Exploring a nanobody interface with an MpsC domain protein

The target is a Na+-translocating membrane potential-generating system MpsC domain-containing protein from Actinomycetota: MTASQRESQGGDLRREISRALVELMKETTGRGPGRARTYINENVIVTLLRDTMTKAERTLLDEDKDEAVRDLRRLFQGVLREQAIETVQRITGRKVLAFLSDHALDPDYAIETFILEPGLTNDGS

The starting nanobody, numbered sequentially along its chain, is: QVQLQESGGGLVQPGGSLRLSCAASGRIYNPLFMSWFRQAPGKEREFVAVAIWASGNIFYADSVQGRFTVSRDDAKNTVYLQMNSLKPEDTAVYYCAIHALDPAGKGYEYWGQGTQVTVSA

Modelled complex:
């Protein structure tokens, strides 16, 4: 496989992961994030999500009920954890060893990080 | 496949009470949380309350805090919204929504068709 083919397959992989995670969030929360962007470096995959708040979370945040918003964010991230791991494993064919998730409320960002098994050796030397 | 149906709406005087029900037509495999929303004529749909299945935590919008109470009957697959001290500004169509996972772990959002609540003298 040439370097050009690897880069093209990597671009397809990034797009597929982004699309799948947006769809997962839409199915889980009733509205998907506005944008998703996936970065892949060896066995690390990071997806940055924007516009992730539900109507309920937006209302609660606007009413200064930050604790309620944090509880809902925690719930959504917990629900997404297993399904996000399964999705990335299905798309990449590799085991996810760790999943790290965090969010910012204002501005509205979420970041989903996957550490994969080091089973595919890149020529990164 | 699962459908939600709200009931219990109607006409009530200010200060009165109503209890709304949201019943599922079948089994919801793994419910995560449910929400009540309402929409008054000419306004956007607004959040009323959310109840989280696993923790039992319930959160309310300021406009209803202390007056409305969410409860559920898991045996009947039914959730309730007890509305006390009703005000004319509570007049709206009330919707329930439930977020759940199917057996394959995919998330779904179920909505009811709504029930009208009218608060007027």
């Amino acid at each position: 496989m040439t370097a050009s083919q690897r880069e093209s397959q990597g671009g397809d992989l990034r797009r597929e992961i982004s699309r799948a995670l947006v769809e997962l969030m839409k199915e889980t929360t009733g509205r998907g994030p506005g944008r998703a962007r996936t970065y892949i470096n060896e066995n690390v995959i990071v997806t940055l999500l924007r516009d992730t708040m539900t109507k309920a979370e937006r209302t609660l945040l606007d009413e200064d009920k930050d604790e309620a918003v944090r509880d809902l964010r925690r719930l959504f991230q917990g629900v997404l954890r297993e399904q996000a791991i399964e999705t990335v494993q299905r798309i990449t064919g590799r085991k996810v060893l760790a999943f790290l998730s965090d969010h910012a409320l204002d501005p509205d960002y979420a970041i989903e990080t996957f550490i994969l098994e080091p089973g595919l050796t890149n020529d990164g030397s | 496949q699962v459908q939600l149906q709200e009931s219990g709406g109607g006409l009530v005087q200010p200060g009165g009470s109503l209890r709304l029900s949201c019943a599922a037509s079948g089994r919801i495999y793994n419910p995560l949380f449910m929400s009540w929303f309402r929409q008054a004529p000419g306004k956007e749909r607004e959040f009323v309350a959310v109840a989280i299945w696993a923790s039992g935590n319930i959160f309310y919008a300021d406009s209803v805090q202390g007056r409305f109470t969410v409860s559920r009957d898991d045996a009947k697959n039914t959730v309730y919204l007890q509305m006390n001290s009703l005000k004319p500004e509570d007049t709206a169509v009330y919707y329930c929504a439930i977020h759940a996972l199917d057996p394959a772990g995919k998330g779904y959002e179920y909505w009811g068709q709504g029930t009208q609540v009218t608060v007027s003298a």

All structures and binding effects here are model predictions, and experiments might show something different.

What does L32T do to the starting design, our first reference? The binder's L32, in CDR1, rests against the target's V79. The mutant ranks worse. Threonine contacts the target's L75 instead, and the binder's S55 gains a hydrogen bond to the target's D71. A shorter, partly polar side chain probably covers this hydrophobic helix surface less well.

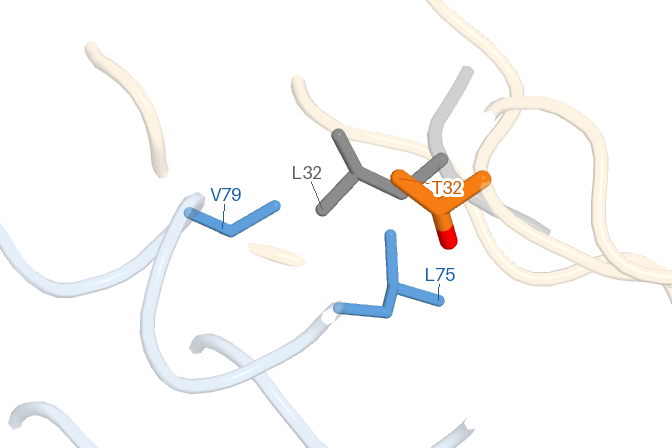
L32T beside target residues L75 and V79, with the old side chain in gray, the new one in orange and the target's residues in blue. These views use one predicted model apiece and draw its polar contacts as dashes; the text goes by what most predictions agree on, which may be fewer bonds.

How does G107T fare in CDR3? The binder's G107 only grazes the target's E27, T28 and Q83. This mutant is a far poorer predicted binder, and it cannot be placed on the target with confidence. Glycine may matter despite its light contact, since it needs little room and allows backbone shapes that threonine resists.

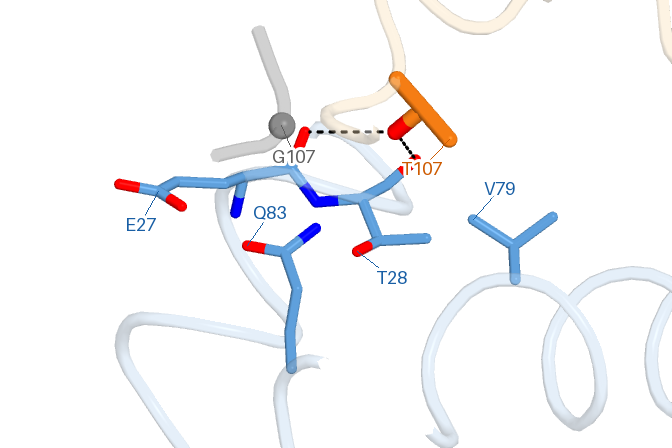
G107T with target residues E27, T28, V79 and Q83.

What happens when E109N removes a negative charge from CDR3? The binder's E109 lies at the fringe of the target's E27, T29 and G30. The mutant is expected to be a weaker binder. Asparagine still brushes T29 and G30 but no longer E27, and the hydrogen bond from binder S55 to target D71 appears again. These small differences do not explain the result.

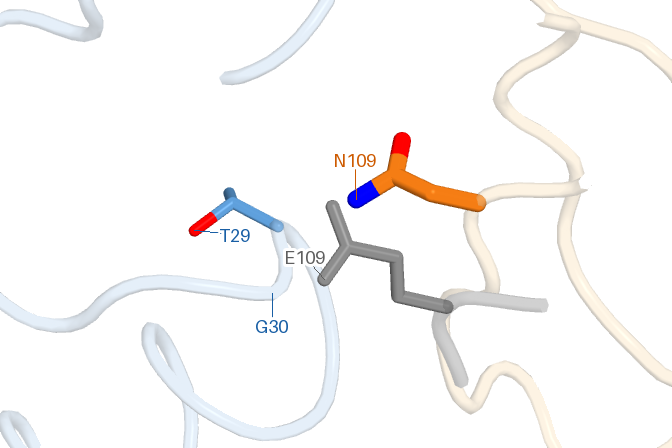
E109N with target residues T29 and G30.

And what of Y108R, one position earlier? The binder's Y108 makes only a glancing contact with the target's E27. The substitution ranks worse. Arginine might in principle pair with that glutamate, but it makes no lasting contact with the target. Perhaps the tyrosine ring helps support the shape of CDR3.

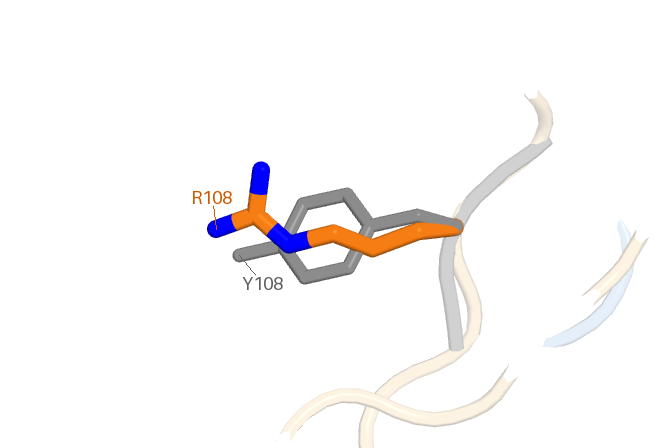
Y108R with the old binder laid onto the new pose, and no target residue close enough to be drawn.

How does G107Q compare with the reference? It replaces the same binder glycine, which sits lightly against the target's E27, T28 and Q83. The mutant ranks far worse and has no reliable bound arrangement. Flexible glutamine and branched threonine thus share an outcome, suggesting that this spot needs glycine's small size or backbone freedom.

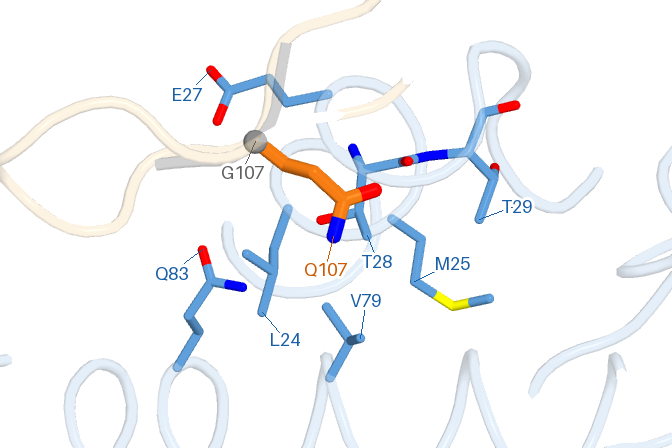
G107Q laid onto the earlier design's pose, with target residues including E27, T28, V79 and Q83.

What comes of adding a hydroxyl in CDR1 with F33Y? The binder's F33 lies against the target's F76. The mutant is a better predicted binder and becomes the reference. Tyrosine keeps F76 and also reaches the target's L72. Elsewhere, binder L32 gains target F76, binder V50 meets target L60, and binder F47 trades target A56 for E63. The binder's D62 loses a backbone hydrogen bond to E63, but also an unfavorable approach to its negative charge. The hydroxyl shows no hydrogen bond to the target, so the benefit may come from broader packing and less repulsion.

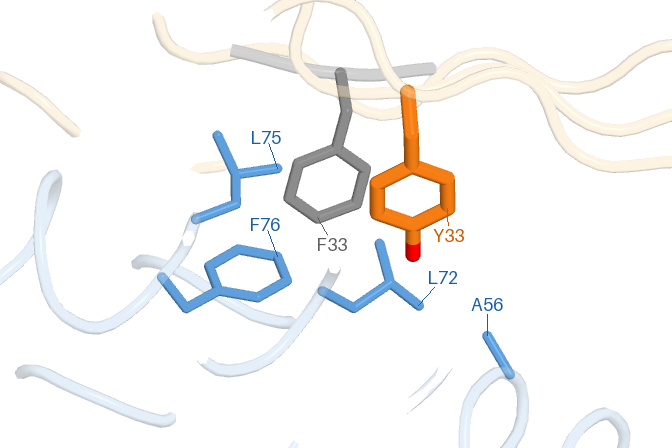
F33Y with target residues A56, L72, L75 and F76.

With Y33 in place, what is the effect of L32I? The binder's L32 now nestles against the target's L75 and F76. A much weaker binder is expected. Isoleucine holds F76 but lets go of L75, although binder I52 picks up L75 and binder Y33 gains target A56. Leucine and isoleucine are the same size, so shape is the likely cause: isoleucine, like threonine, branches next to the backbone.

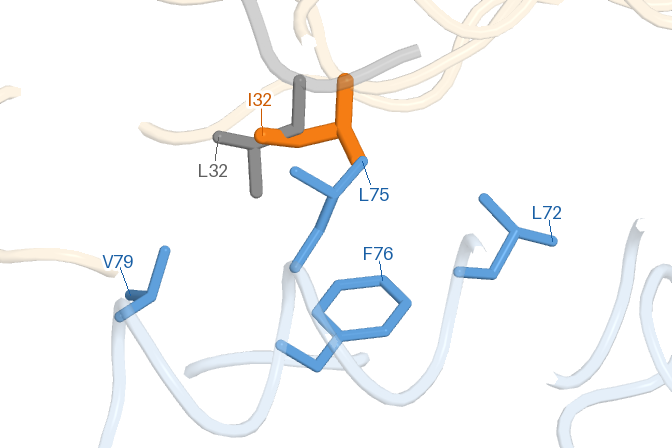
L32I with target residues L72, L75, F76 and V79.

What about an aromatic ring there, as in L32F? The leucine it replaces touches the target's L75 and F76. This mutant ranks far worse, and no dependable pose emerges. Phenylalanine is hydrophobic too, but its broad, rigid ring may not fit the space that leucine fills against the helix.

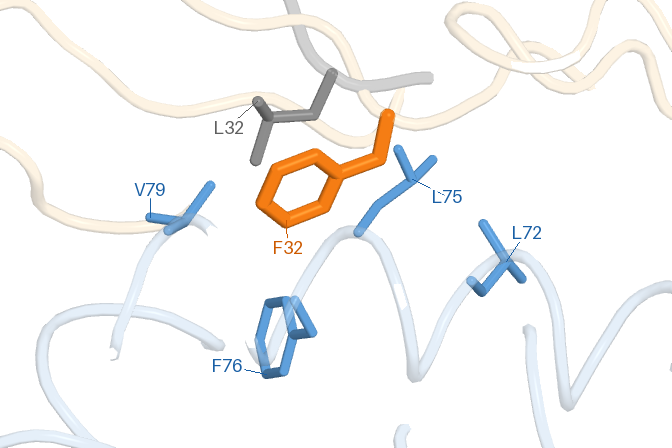
L32F with target residues L72, L75, F76 and V79.

How does L32Y turn out? Again the substitution removes the binder leucine that meets the target's L75 and F76. The result is a much poorer predicted binder whose position on the target is uncertain. Tyrosine probably faces the same difficulty of fit as phenylalanine, with a polar group to accommodate as well.

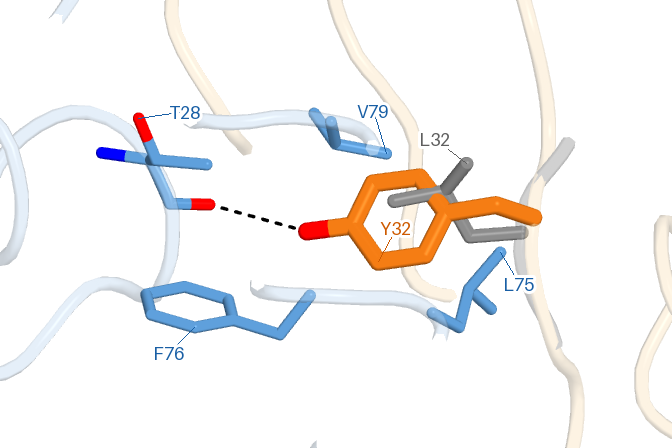
L32Y with target residues T28, L75, F76 and V79.

What does H99Y do in CDR3? In the reference, the binder's H99 hydrogen bonds to the backbone of the target's T28 and leans on T29 and F76. The mutant is expected to be a stronger binder, so the reference now carries F33Y+H99Y. Tyrosine keeps both packing contacts and hydrogen bonds to the backbone of T28, T29 and G30, while the backbone of binder G105 gains a bond to T28. Here a target helix gives way to a loop, where backbone groups often lack partners. Tyrosine's longer reach probably brings its hydroxyl to them while the ring stays packed.

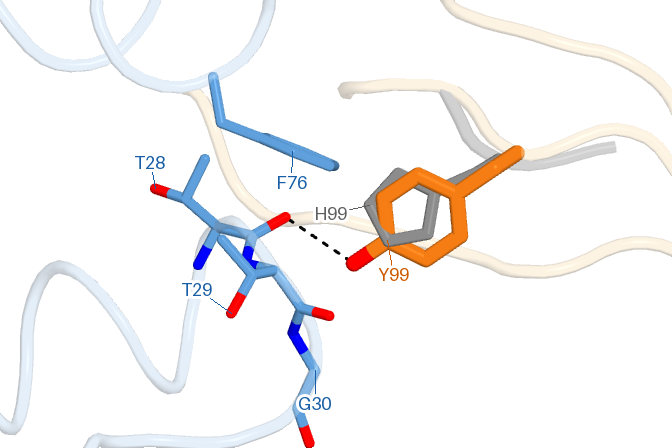
H99Y with target residues T28, T29, G30 and F76.

Turning to CDR2, where does S55D rank? The binder's S55 forms a hydrogen bond with the target's D71. The mutant ranks worse than the reference. Aspartate puts a negative charge beside D71 in place of that bond, while binder K106 gains contact with target E27. Exchanging a hydrogen bond donor for a repelling charge is the likely cost.

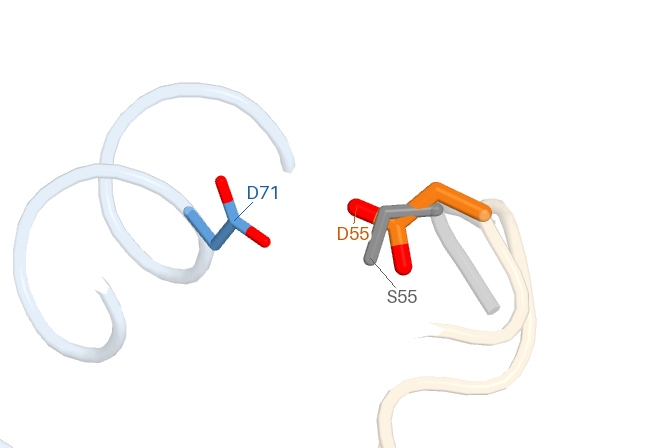
S55D with target residue D71.

What follows from F59L, also in CDR2? The binder's F59 spreads across the target's E67, A68 and D71. Predicted binding is far weaker, and the mutant finds no convincing pose. A flat ring can cover a small alanine and the carbon portions of neighboring side chains, and leucine may offer too little surface for that job.

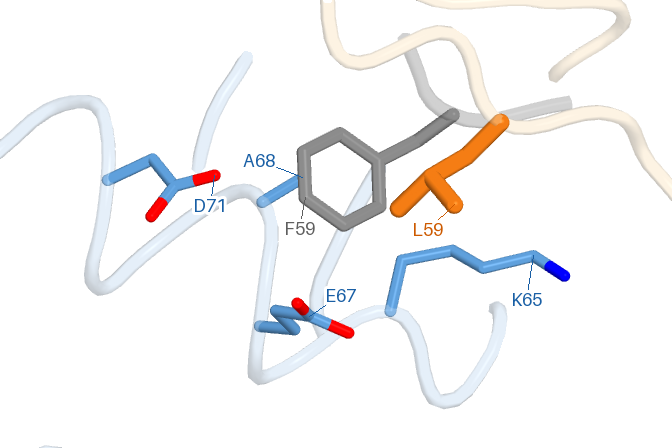
F59L with target residues K65, E67, A68 and D71.

How does the interface respond to N57E? The binder's N57, in CDR2, is another hydrogen bond partner of the target's D71. This mutant is a far poorer predicted binder. Glutamate lands near two negative target residues, E67 and D71, and the pose shifts. The binder's S55 loses its bond to D71, L32 loses target F76, and F47 moves from target E63 to A56. Binder E44 gains a salt bridge to target K55, and binder D62 regains its backbone bond to E63. These gains apparently cannot offset the repulsion and lost contacts.

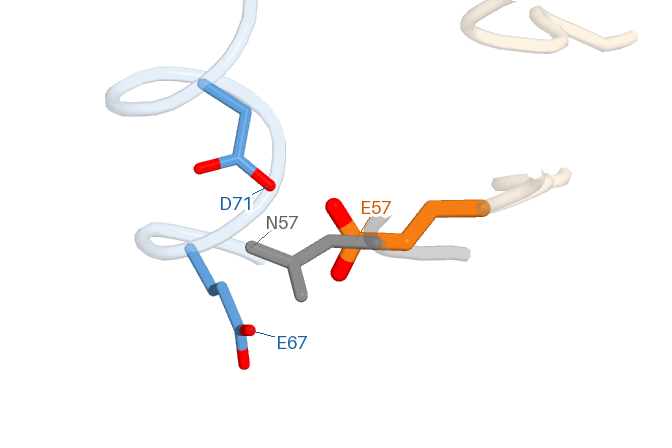
N57E with target residues E67 and D71.

Back in CDR1, what does L32R bring? In the current reference, the binder's L32 contacts the target's L75, F76 and V79. The mutant ranks far worse, with no trustworthy placement on the target. A long, charged side chain is probably hard to bury among three hydrophobic residues. Taken together, the substitutions here suggest that both leucine's shape and its nonpolar character matter.

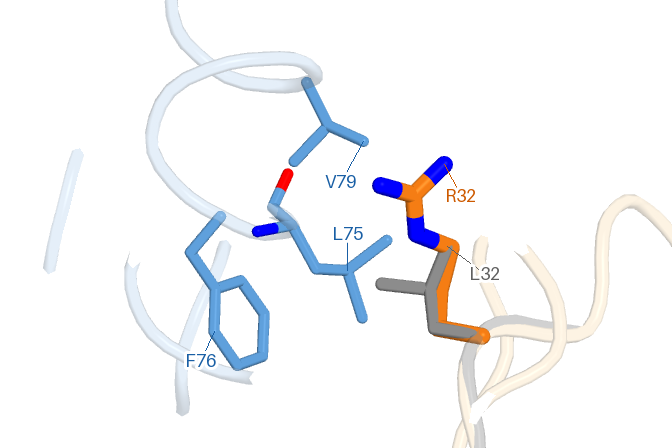
L32R laid onto the earlier design's pose, with target residues L75, F76 and V79.

What changes when I52L moves a branch point in CDR2? The binder's I52 sits against the target's D71 and L72. The mutant is expected to be a weaker binder. Leucine keeps both contacts and adds the target's L75, and binder K106 meets target E27, but binder S55 loses its hydrogen bond to D71. The new shape may nudge the loop away from that bond, at a cost the extra packing does not repay.

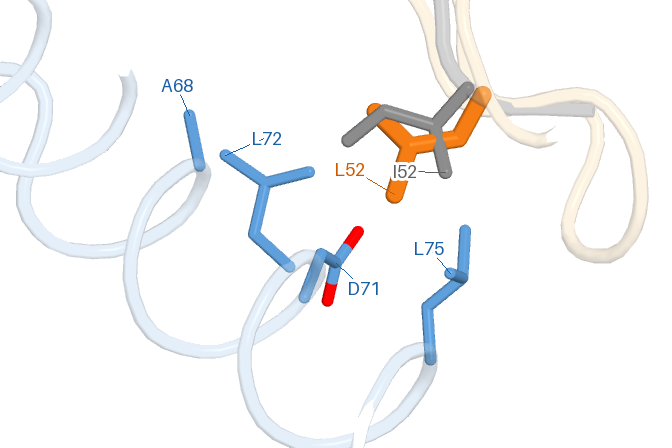
I52L with target residues A68, D71, L72 and L75.

How does L101F perform in CDR3? The binder's L101 rests on the target's V79. It yields a much poorer predicted binder, for which no pose is well supported. As at binder position 32, which also contacts V79, a ring may be too bulky for a space that suits leucine.

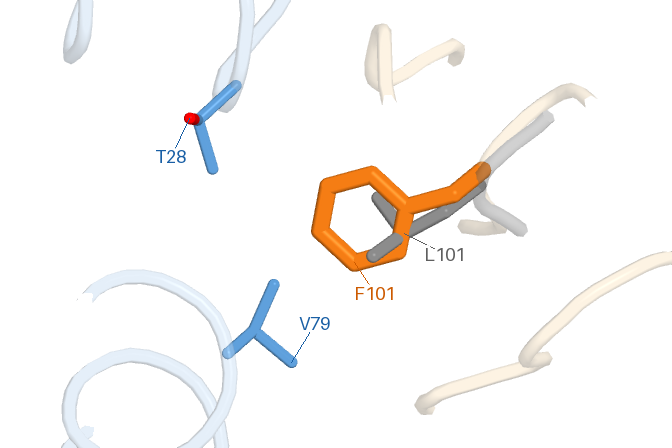
L101F with target residues T28 and V79.

The best design overall is F33Y+H99Y. It ranks far better than the starting nanobody, though confidence in its predicted interface is only moderate. Its sequence is: QVQLQESGGGLVQPGGSLRLSCAASGRIYNPLYMSWFRQAPGKEREFVAVAIWASGNIFYADSVQGRFTVSRDDAKNTVYLQMNSLKPEDTAVYYCAIYALDPAGKGYEYWGQGTQVTVSA

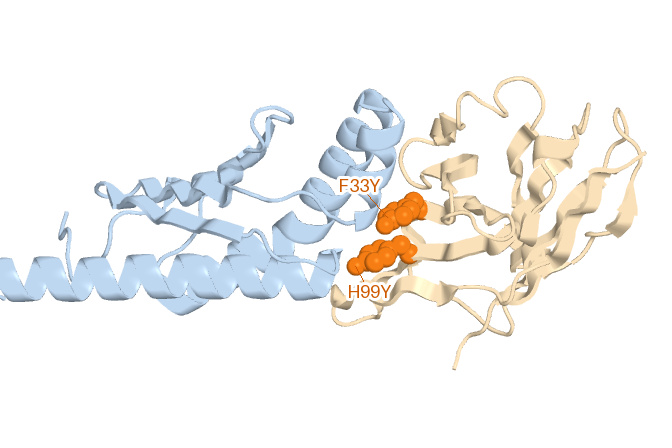
The whole final complex, with the target in pale blue, the binder in pale orange and the side chains that differ from the start as orange spheres.

For this target, the predictions favor closely fitted packing on the hydrophobic surface formed by its L72, L75, F76 and V79. The binder covers this with leucine at 32 and 101, isoleucine at 52 and tyrosine at 33. Rings at 32 or 101 are best avoided, as are polar or charged residues at 32, and even exchanging leucine and isoleucine at 32 or 52 is unfavorable.

At the target's T28 to G30, the predictions favor tyrosine at binder position 99, which combines packing with hydrogen bonds to the backbone. Nearby, they favor keeping the binder's G107, whose backbone bonds to that of target E27 in the best design. Binder Y108 and E109 also outrank their tested replacements, for less clear reasons.

Around the target's acidic E67 and D71, the preference is for a ring at binder position 59 and neutral hydrogen bond donors at 55 and 57, where negative charges should be avoided. The binder's F47 and V50 on target L60, and its Y60 and D62 at target K65, complete the modelled interface, although no substitution here tests them.